An isoleucine juts from a helix of a DUF3168 domain-containing protein from Bacteroidales, offering a hydrophobic knob for a binder to grip. That protein is the target here, and the binder is a 119-residue nanobody. Every structure is predicted, and every verdict on binding is computed from those structures rather than measured.

Target sequence: MITTTDAANILYKDSAIFGLPVFQDGNVPTGIVDEKGRVVIHPKEQSPDSIWKKGFLEVNLFVADTKQGNADLIRLNELERMAIKSFHGTGEFDGTTYKYVVQSTRPLENKDLKAHYINVKVLFKAMNTME

Starting nanobody: EVQLVESGGGLVQPGRSLTLSCAASGFTVSDYVMGWYRQAPGKQRELVAAISKNATNYADSVKGRFTISRDNAKNSIYLQMNSLRPEDTALYYCARLEPSPSGDPSNYWGQGTQVTVSS

Predicted complex (target, then binder):
């Protein structure tokens, strides 16, 4: 069986590919985003009662604003492209087959963190072992 | 017991090529994000290249010159380094990338292999 926390941990491990510090809900730094950037994983709702358990997670790819206070559009575009092309997976956890894909991306701003980010919505599916 | 053993370092002239190898044991390399880091004297370790099941990522300073690859049958990763520059001189480490709650990676490291680029 794959829980919400297990799905988040799978994405946490795979997010190392972005080359940025990775955090999950409950452990996210409160300060502004520095030049290293930040990946934040937010587990969201699960859909019960299907042959495939389906859930959504959000993966936010933060890039610090330039010293002029503008979005770093080149870096944001690189991260968005990498997420769309590469951030998917199939595997097994605790005898359960899973699959995840990027459902959508969108650019956003967080003024309090002095950063812009790519919001990556991930659809995570866990296969019933009877299949 | 996770072990990472780097090899292939040496002294080379600028503009030449070198291939680094990393043999892994105690785990399957294709199950993890793997990478190469380097550390020049007096500088912080920096990520040079990373490879997952689906993707590669490179530091800007090496894009177009370096290529990370994986051979699952040999449980190994490689770094092909072309057009070497004196600035590439460093101790190169193979790593299994492990994110940590502090945000700093708690990687498993090899011993490192020295690459020196000079006349």
């Amino acid at each position: 069986m794959i829980t919400t926390t297990d799905a988040a941990n799978i994405l946490y491990k795979d997010s190392a590919i972005f080359g940025l510090p990775v955090f999950q809900d409950g452990n996210v730094p409160t300060g502004i985003v520095d030049e290293k950037g930040r990946v934040v994983i937010h587990p969201k709702e699960q859909s019960p009662d299907s042959i495939w358990k389906k859930g959504f997670l959000e993966v936010n790819l933060f890039v610090a604003d330039t010293k002029q206070g503008n979005a770093d559009l080149i870096r944001l575009n690189e991260l968005e492209r990498m997420a769309i092309k590469s951030f998917h997976g199939t595997g097994e956890f605790d005898g359960t087959t899973y699959k995840y894909v990027v459902q959508s991306t969108r650019p956003l701003e967080n003024k309090d963190l002095k950063a812009h980010y790519i919001n990556v919505k991930v659809l995570f599916k866990a296969m019933n072992t009877m299949e | 017991e996770v072990q990472l053993v780097e090899s292939g370092g040496g002294l080379v002239q600028p503009g030449r090529s070198l291939t680094l190898s990393c043999a892994a044991s105690g785990f399957t390399v294709s199950d993890y994000v793997m990478g190469w880091y380097r550390q020049a004297p007096g500088k912080q370790r920096e990520l040079v290249a990373a490879i997952s099941k689906n993707a590669t990522n490179y530091a800007d300073s090496v894009k177009g010159r370096f290529t990370i690859s994986r051979d699952n049958a040999k449980n190994s990763i490689y770094l092909q380094m072309n057009s070497l520059r004196p600035e590439d001189t460093a101790l190169y480490y193979c790593a299994r990338l492990e994110p940590s709650p502090s945000g700093d990676p708690s990687n498993y490291w090899g011993q490192g292999t020295q690459v020196t680029v000079s006349s």

Numbering runs sequentially along each chain, not by an antibody scheme. Each round makes substitutions in the parent, the best nanobody so far.

## Round 1: D31G+N57W

D31 in CDR1 grazes target K13. N57 in CDR2 hydrogen-bonds to the target backbone at I17, the helix's isoleucine, and at F18, and it rests against target M82.

The model predicts impaired binding, so the parent stays. The variant has no reliable pose from which to read contacts. Glycine may loosen CDR1, or tryptophan may fit poorly where asparagine bonded, but the effects cannot be separated.

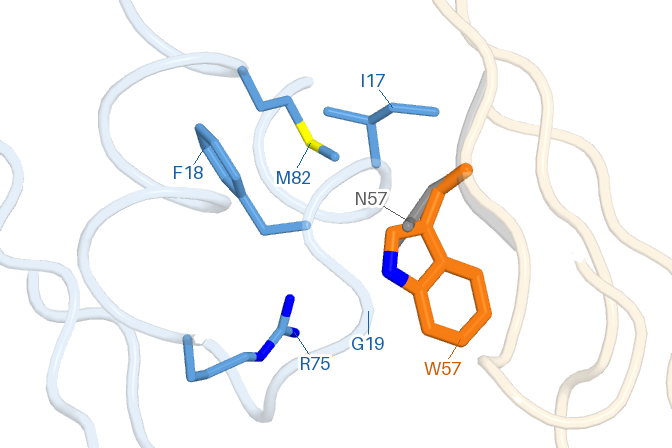
N57W laid onto the parent's pose near target I17, F18 and M82, with the old side chain gray, the new one orange and target residues blue. Throughout, dashed lines are the polar contacts of just the one model drawn; the discussion ignores those that don't recur across predictions.

## Round 2: S52G

S52 in CDR2 sits against target I17.

Predicted affinity turns out higher, and S52G joins the parent. Glycine keeps only a glancing contact with the isoleucine. Removing the serine side chain may give that bulky residue room and avoid pressing a hydroxyl against a greasy surface.

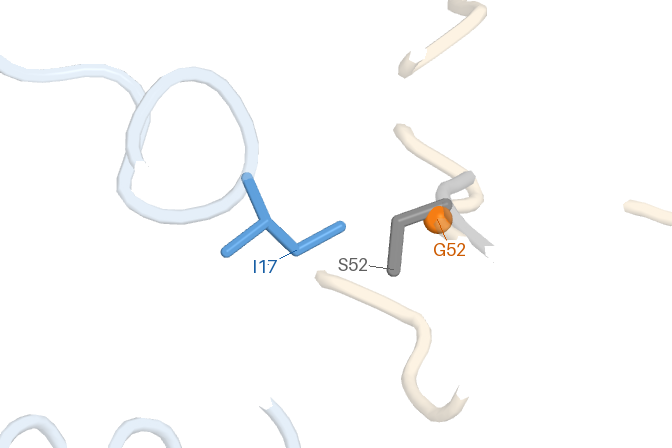
S52G beside target I17.

## Round 3: P101N

P101 in CDR3 lightly brushes target Y12, V22, F23 and N27.

The variant should bind far less tightly than the parent, and it is dropped. Asparagine keeps most of those faint contacts. Binder D104 gains a salt bridge to target K36, while binder K63 loses one to target E78. The contacts hardly explain so large a fall; proline's rigid ring may be holding CDR3 in shape.

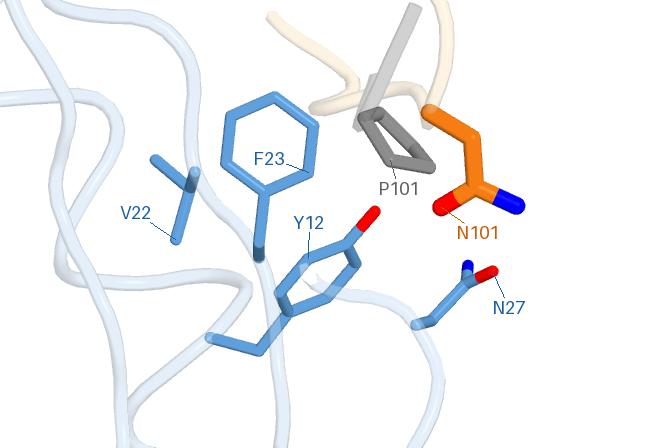
P101N near target Y12, V22, F23 and N27.

## Round 4: N54D+L97K

N54 in CDR2 leans on target H88 and hydrogen-bonds to its backbone. L97 in CDR3 touches target A16.

Under this pair, computed affinity holds steady, and the parent is kept. The pose shifts: D54 meets target G89 and bonds to T90, while K97 still reaches target A16. Binder N57 loses its hold on target I17's backbone and on M82, so gains and losses may cancel.

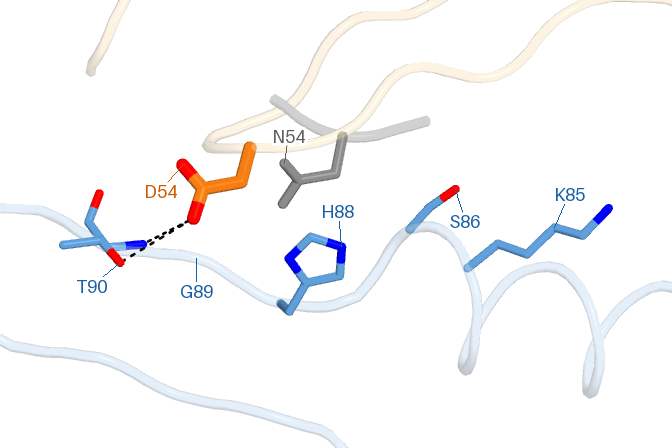
N54D near target H88, G89 and T90.

## Round 5: N57R

In the parent, N57 touches target I17 and M82 and hydrogen-bonds to the isoleucine's backbone.

The model predicts improved binding, and N57R is carried forward. Arginine keeps those contacts, plausibly because its long stem suits hydrophobic neighbors while its tip donates hydrogen bonds. Elsewhere, binder K53 meets target Y100, and binder S100 forms a backbone-to-backbone bond with target V22. The framework loses both a repulsion and a salt bridge with target E78, so the benefit may be spread across the interface.

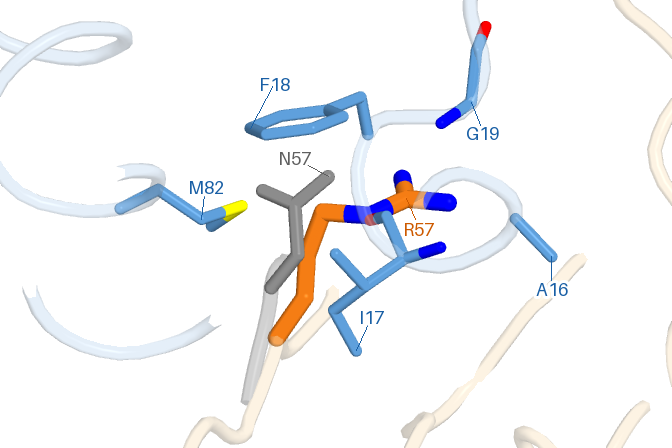
N57R beside target I17, F18 and M82.

## Round 6: Y32W+E98Y

Y32 in CDR1 lies against target K13, while E98 in CDR3 has no lasting contact.

Predicted affinity turns out higher, and both substitutions enter the parent. W32 stays on target K13, and the binder's new Y98 meets target Y12 and K13. The backbone of binder D31 also gains a hydrogen bond to that lysine. Aromatic rings probably suit the lysine's hydrocarbon stem, though neither substitution can claim the gain alone.

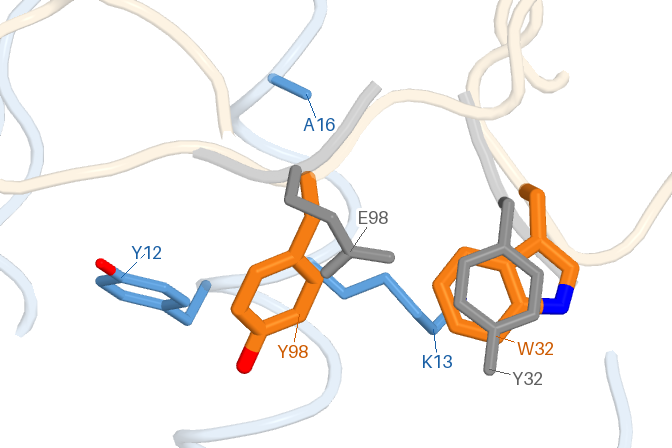
Y32W+E98Y around target Y12, K13 and A16.

## Round 7: A50L

A50 in CDR2 only just reaches target I17.

This variant should bind less tightly, so the parent stands. Leucine makes fuller contact with the isoleucine, but binder R57 stops packing there and binder A55 leaves target K85. The added bulk seems to displace useful neighbors.

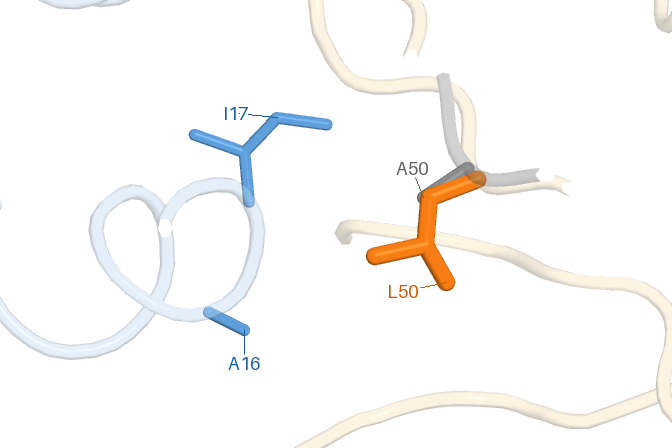
A50L next to target A16 and I17.

## Round 8: V33K

V33 in CDR1 nestles against target D14, A16 and I17.

Under V33K, predicted affinity goes down sharply, and the variant is discarded. No dependable pose emerges. Although the target's aspartate offers an opposite charge, lysine is probably too long and too costly to bury in this snug spot.

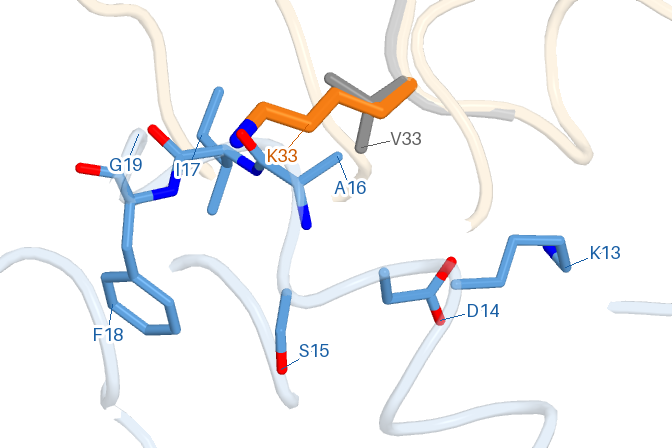
V33K laid onto the parent's pose near target D14, A16 and I17.

## Round 9: P101L

P101 now rests on target F23.

The model predicts severely impaired binding, and proline stays. Leucine still touches the phenylalanine, but binder S100 loses its backbone bond to target V22 and binder P99 leaves target K13. With both a polar and a hydrophobic replacement faring badly, proline's contribution is likely the shape it gives the loop.

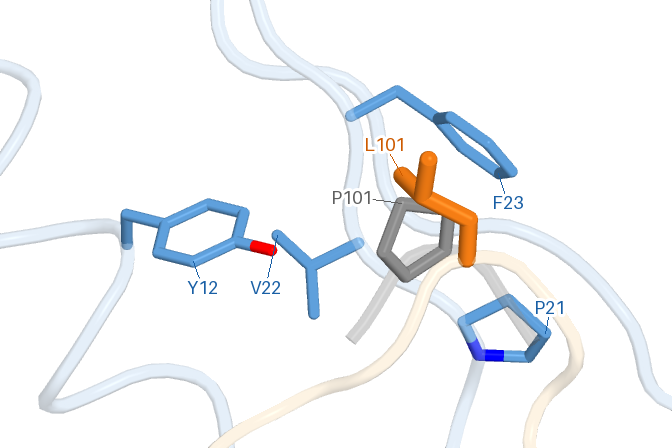
P101L near target Y12, V22 and F23.

## Round 10: D31E+R57M

D31 bonds through its backbone to target K13. R57 contacts target I17, F18 and M82 and hydrogen-bonds to the isoleucine's backbone.

Computed affinity turns out lower, and the pair is set aside. E31 preserves the backbone bond. M57 touches target I17 and M82 but loses F18 and the hydrogen bond, which its side chain cannot donate. That makes R57M the likelier cause, though it is not tested alone.

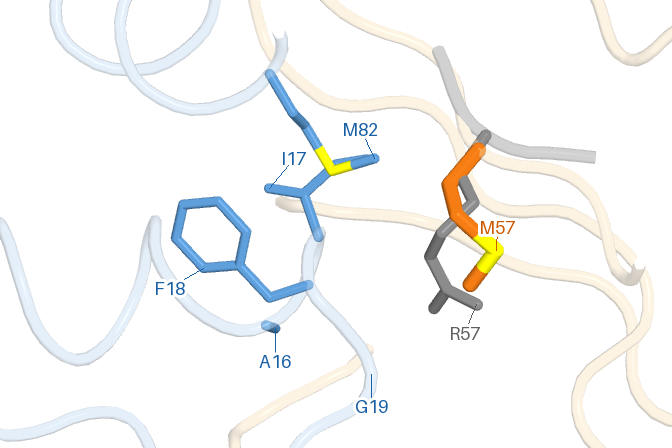
R57M beside target I17, F18 and M82.

## Round 11: D31G+I51P

D31 offers its backbone to target K13, and I51 in CDR2 skims target I17.

The variant should bind far less tightly than the parent, which is retained. The prediction settles on no convincing pose. Proline could distort the strand leading into the CDR2 turn, but glycine may also contribute, since both variants carrying D31G lack a reliable pose.

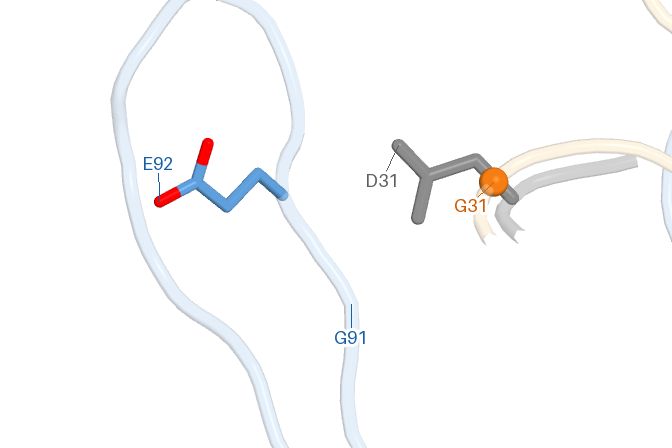
D31G laid onto the parent's pose near target G91 and E92.

## Round 12: D31F

This time D31, with its backbone bond to target K13, changes alone.

Modelled affinity holds steady, and the parent is unchanged. Phenylalanine keeps the bond and reaches target G91 and E92, while binder A55 loses touch with target K85 and S86. Contact gained in one place may be paid for in another.

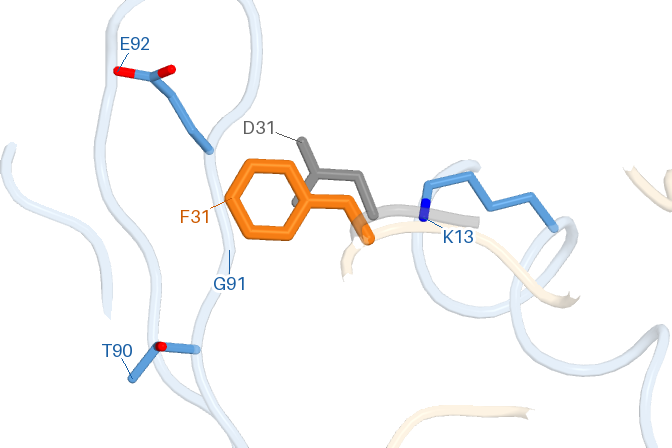
D31F near target K13, G91 and E92.

## Round 13: D31W

A larger ring now replaces D31, whose link to target K13 runs through the main chain.

The model predicts essentially unaltered binding, so aspartate remains. Tryptophan also keeps the bond and lies against target G91 and E92, while binder A55 leaves target K85. Covering this patch appears to bring no net benefit.

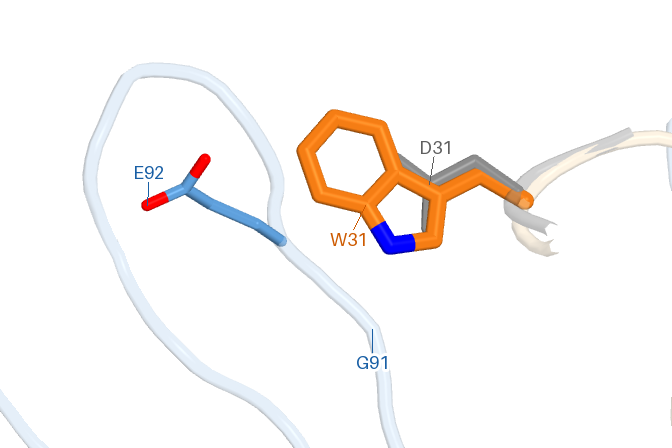
D31W beside target G91 and E92.

## Round 14: A55L+Y98W

A55 in CDR2 touches target K85 and S86, and binder Y98 lies against target Y12 and K13.

Predicted affinity turns out about the same, and neither substitution is kept. W98 retains the tyrosine's partners. L55 contacts target I17, M82 and K85, but binder R57 stops packing against the first two. As with A50L, a larger side chain seems to compete for surface already covered.

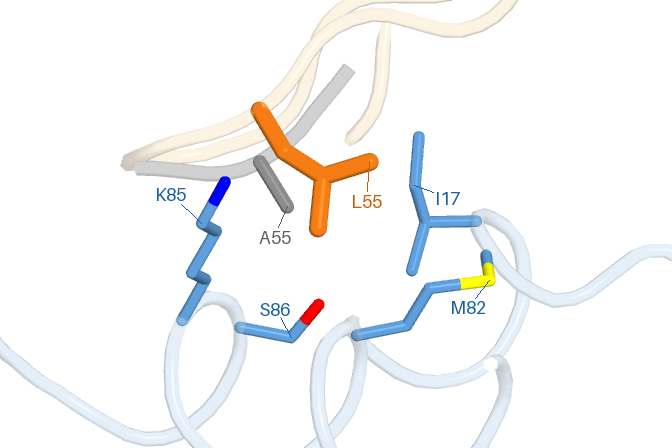
A55L among target I17, M82, K85 and S86.

## Round 15: V33T

V33 sits against target D14, A16 and I17.

The variant should bind about as well as the parent, which stays in place. Threonine keeps target A16 and I17 but loses D14. It shares valine's compact, branched shape, which likely explains why it is tolerated where lysine is not.

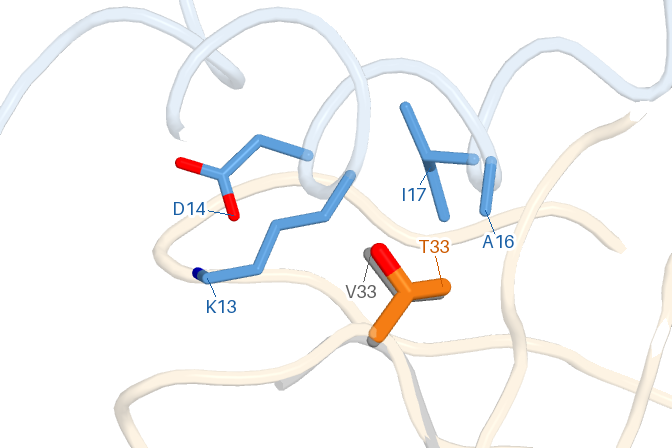
V33T near target D14, A16 and I17.

## What this target wants

The best design carries Y32W+S52G+N57R+E98Y. It has a confidently modelled interface and is predicted to bind far better than the starting nanobody.

Final sequence: EVQLVESGGGLVQPGRSLTLSCAASGFTVSDWVMGWYRQAPGKQRELVAAIGKNATRYADSVKGRFTISRDNAKNSIYLQMNSLRPEDTALYYCARLYPSPSGDPSNYWGQGTQVTVSS

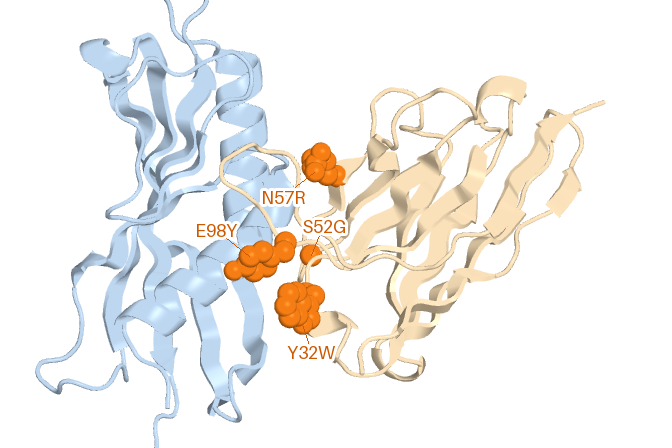
The final complex, with the target pale blue, the binder pale orange and side chains that differ from the start as orange spheres.

The predictions favor a binder that wraps the target helix from Y12 to F18. Around target I17, they prefer a compact, branched side chain at binder position 33, alanine over leucine at 50 and glycine over serine at 52. Arginine suits position 57, where it combines hydrophobic contact with a bond to the target backbone. Nearby, binder K53, N54 and A55 extend the interface to target K85, S86, H88, Y98 and Y100.

Around target Y12 and K13, aromatic residues at binder positions 32 and 98 are favored as a pair. Binder P99, S100 and P101 continue the contact to target V22 and F23, with proline strongly preferred at 101. Position 31 bonds through its backbone and accepts aspartate or a large aromatic ring.

The predictions argue against lysine at 33, replacing P101 and crowding target I17 from position 50. On the weaker evidence of paired substitutions, they also discourage glycine at 31, proline at 51, and methionine or tryptophan at 57.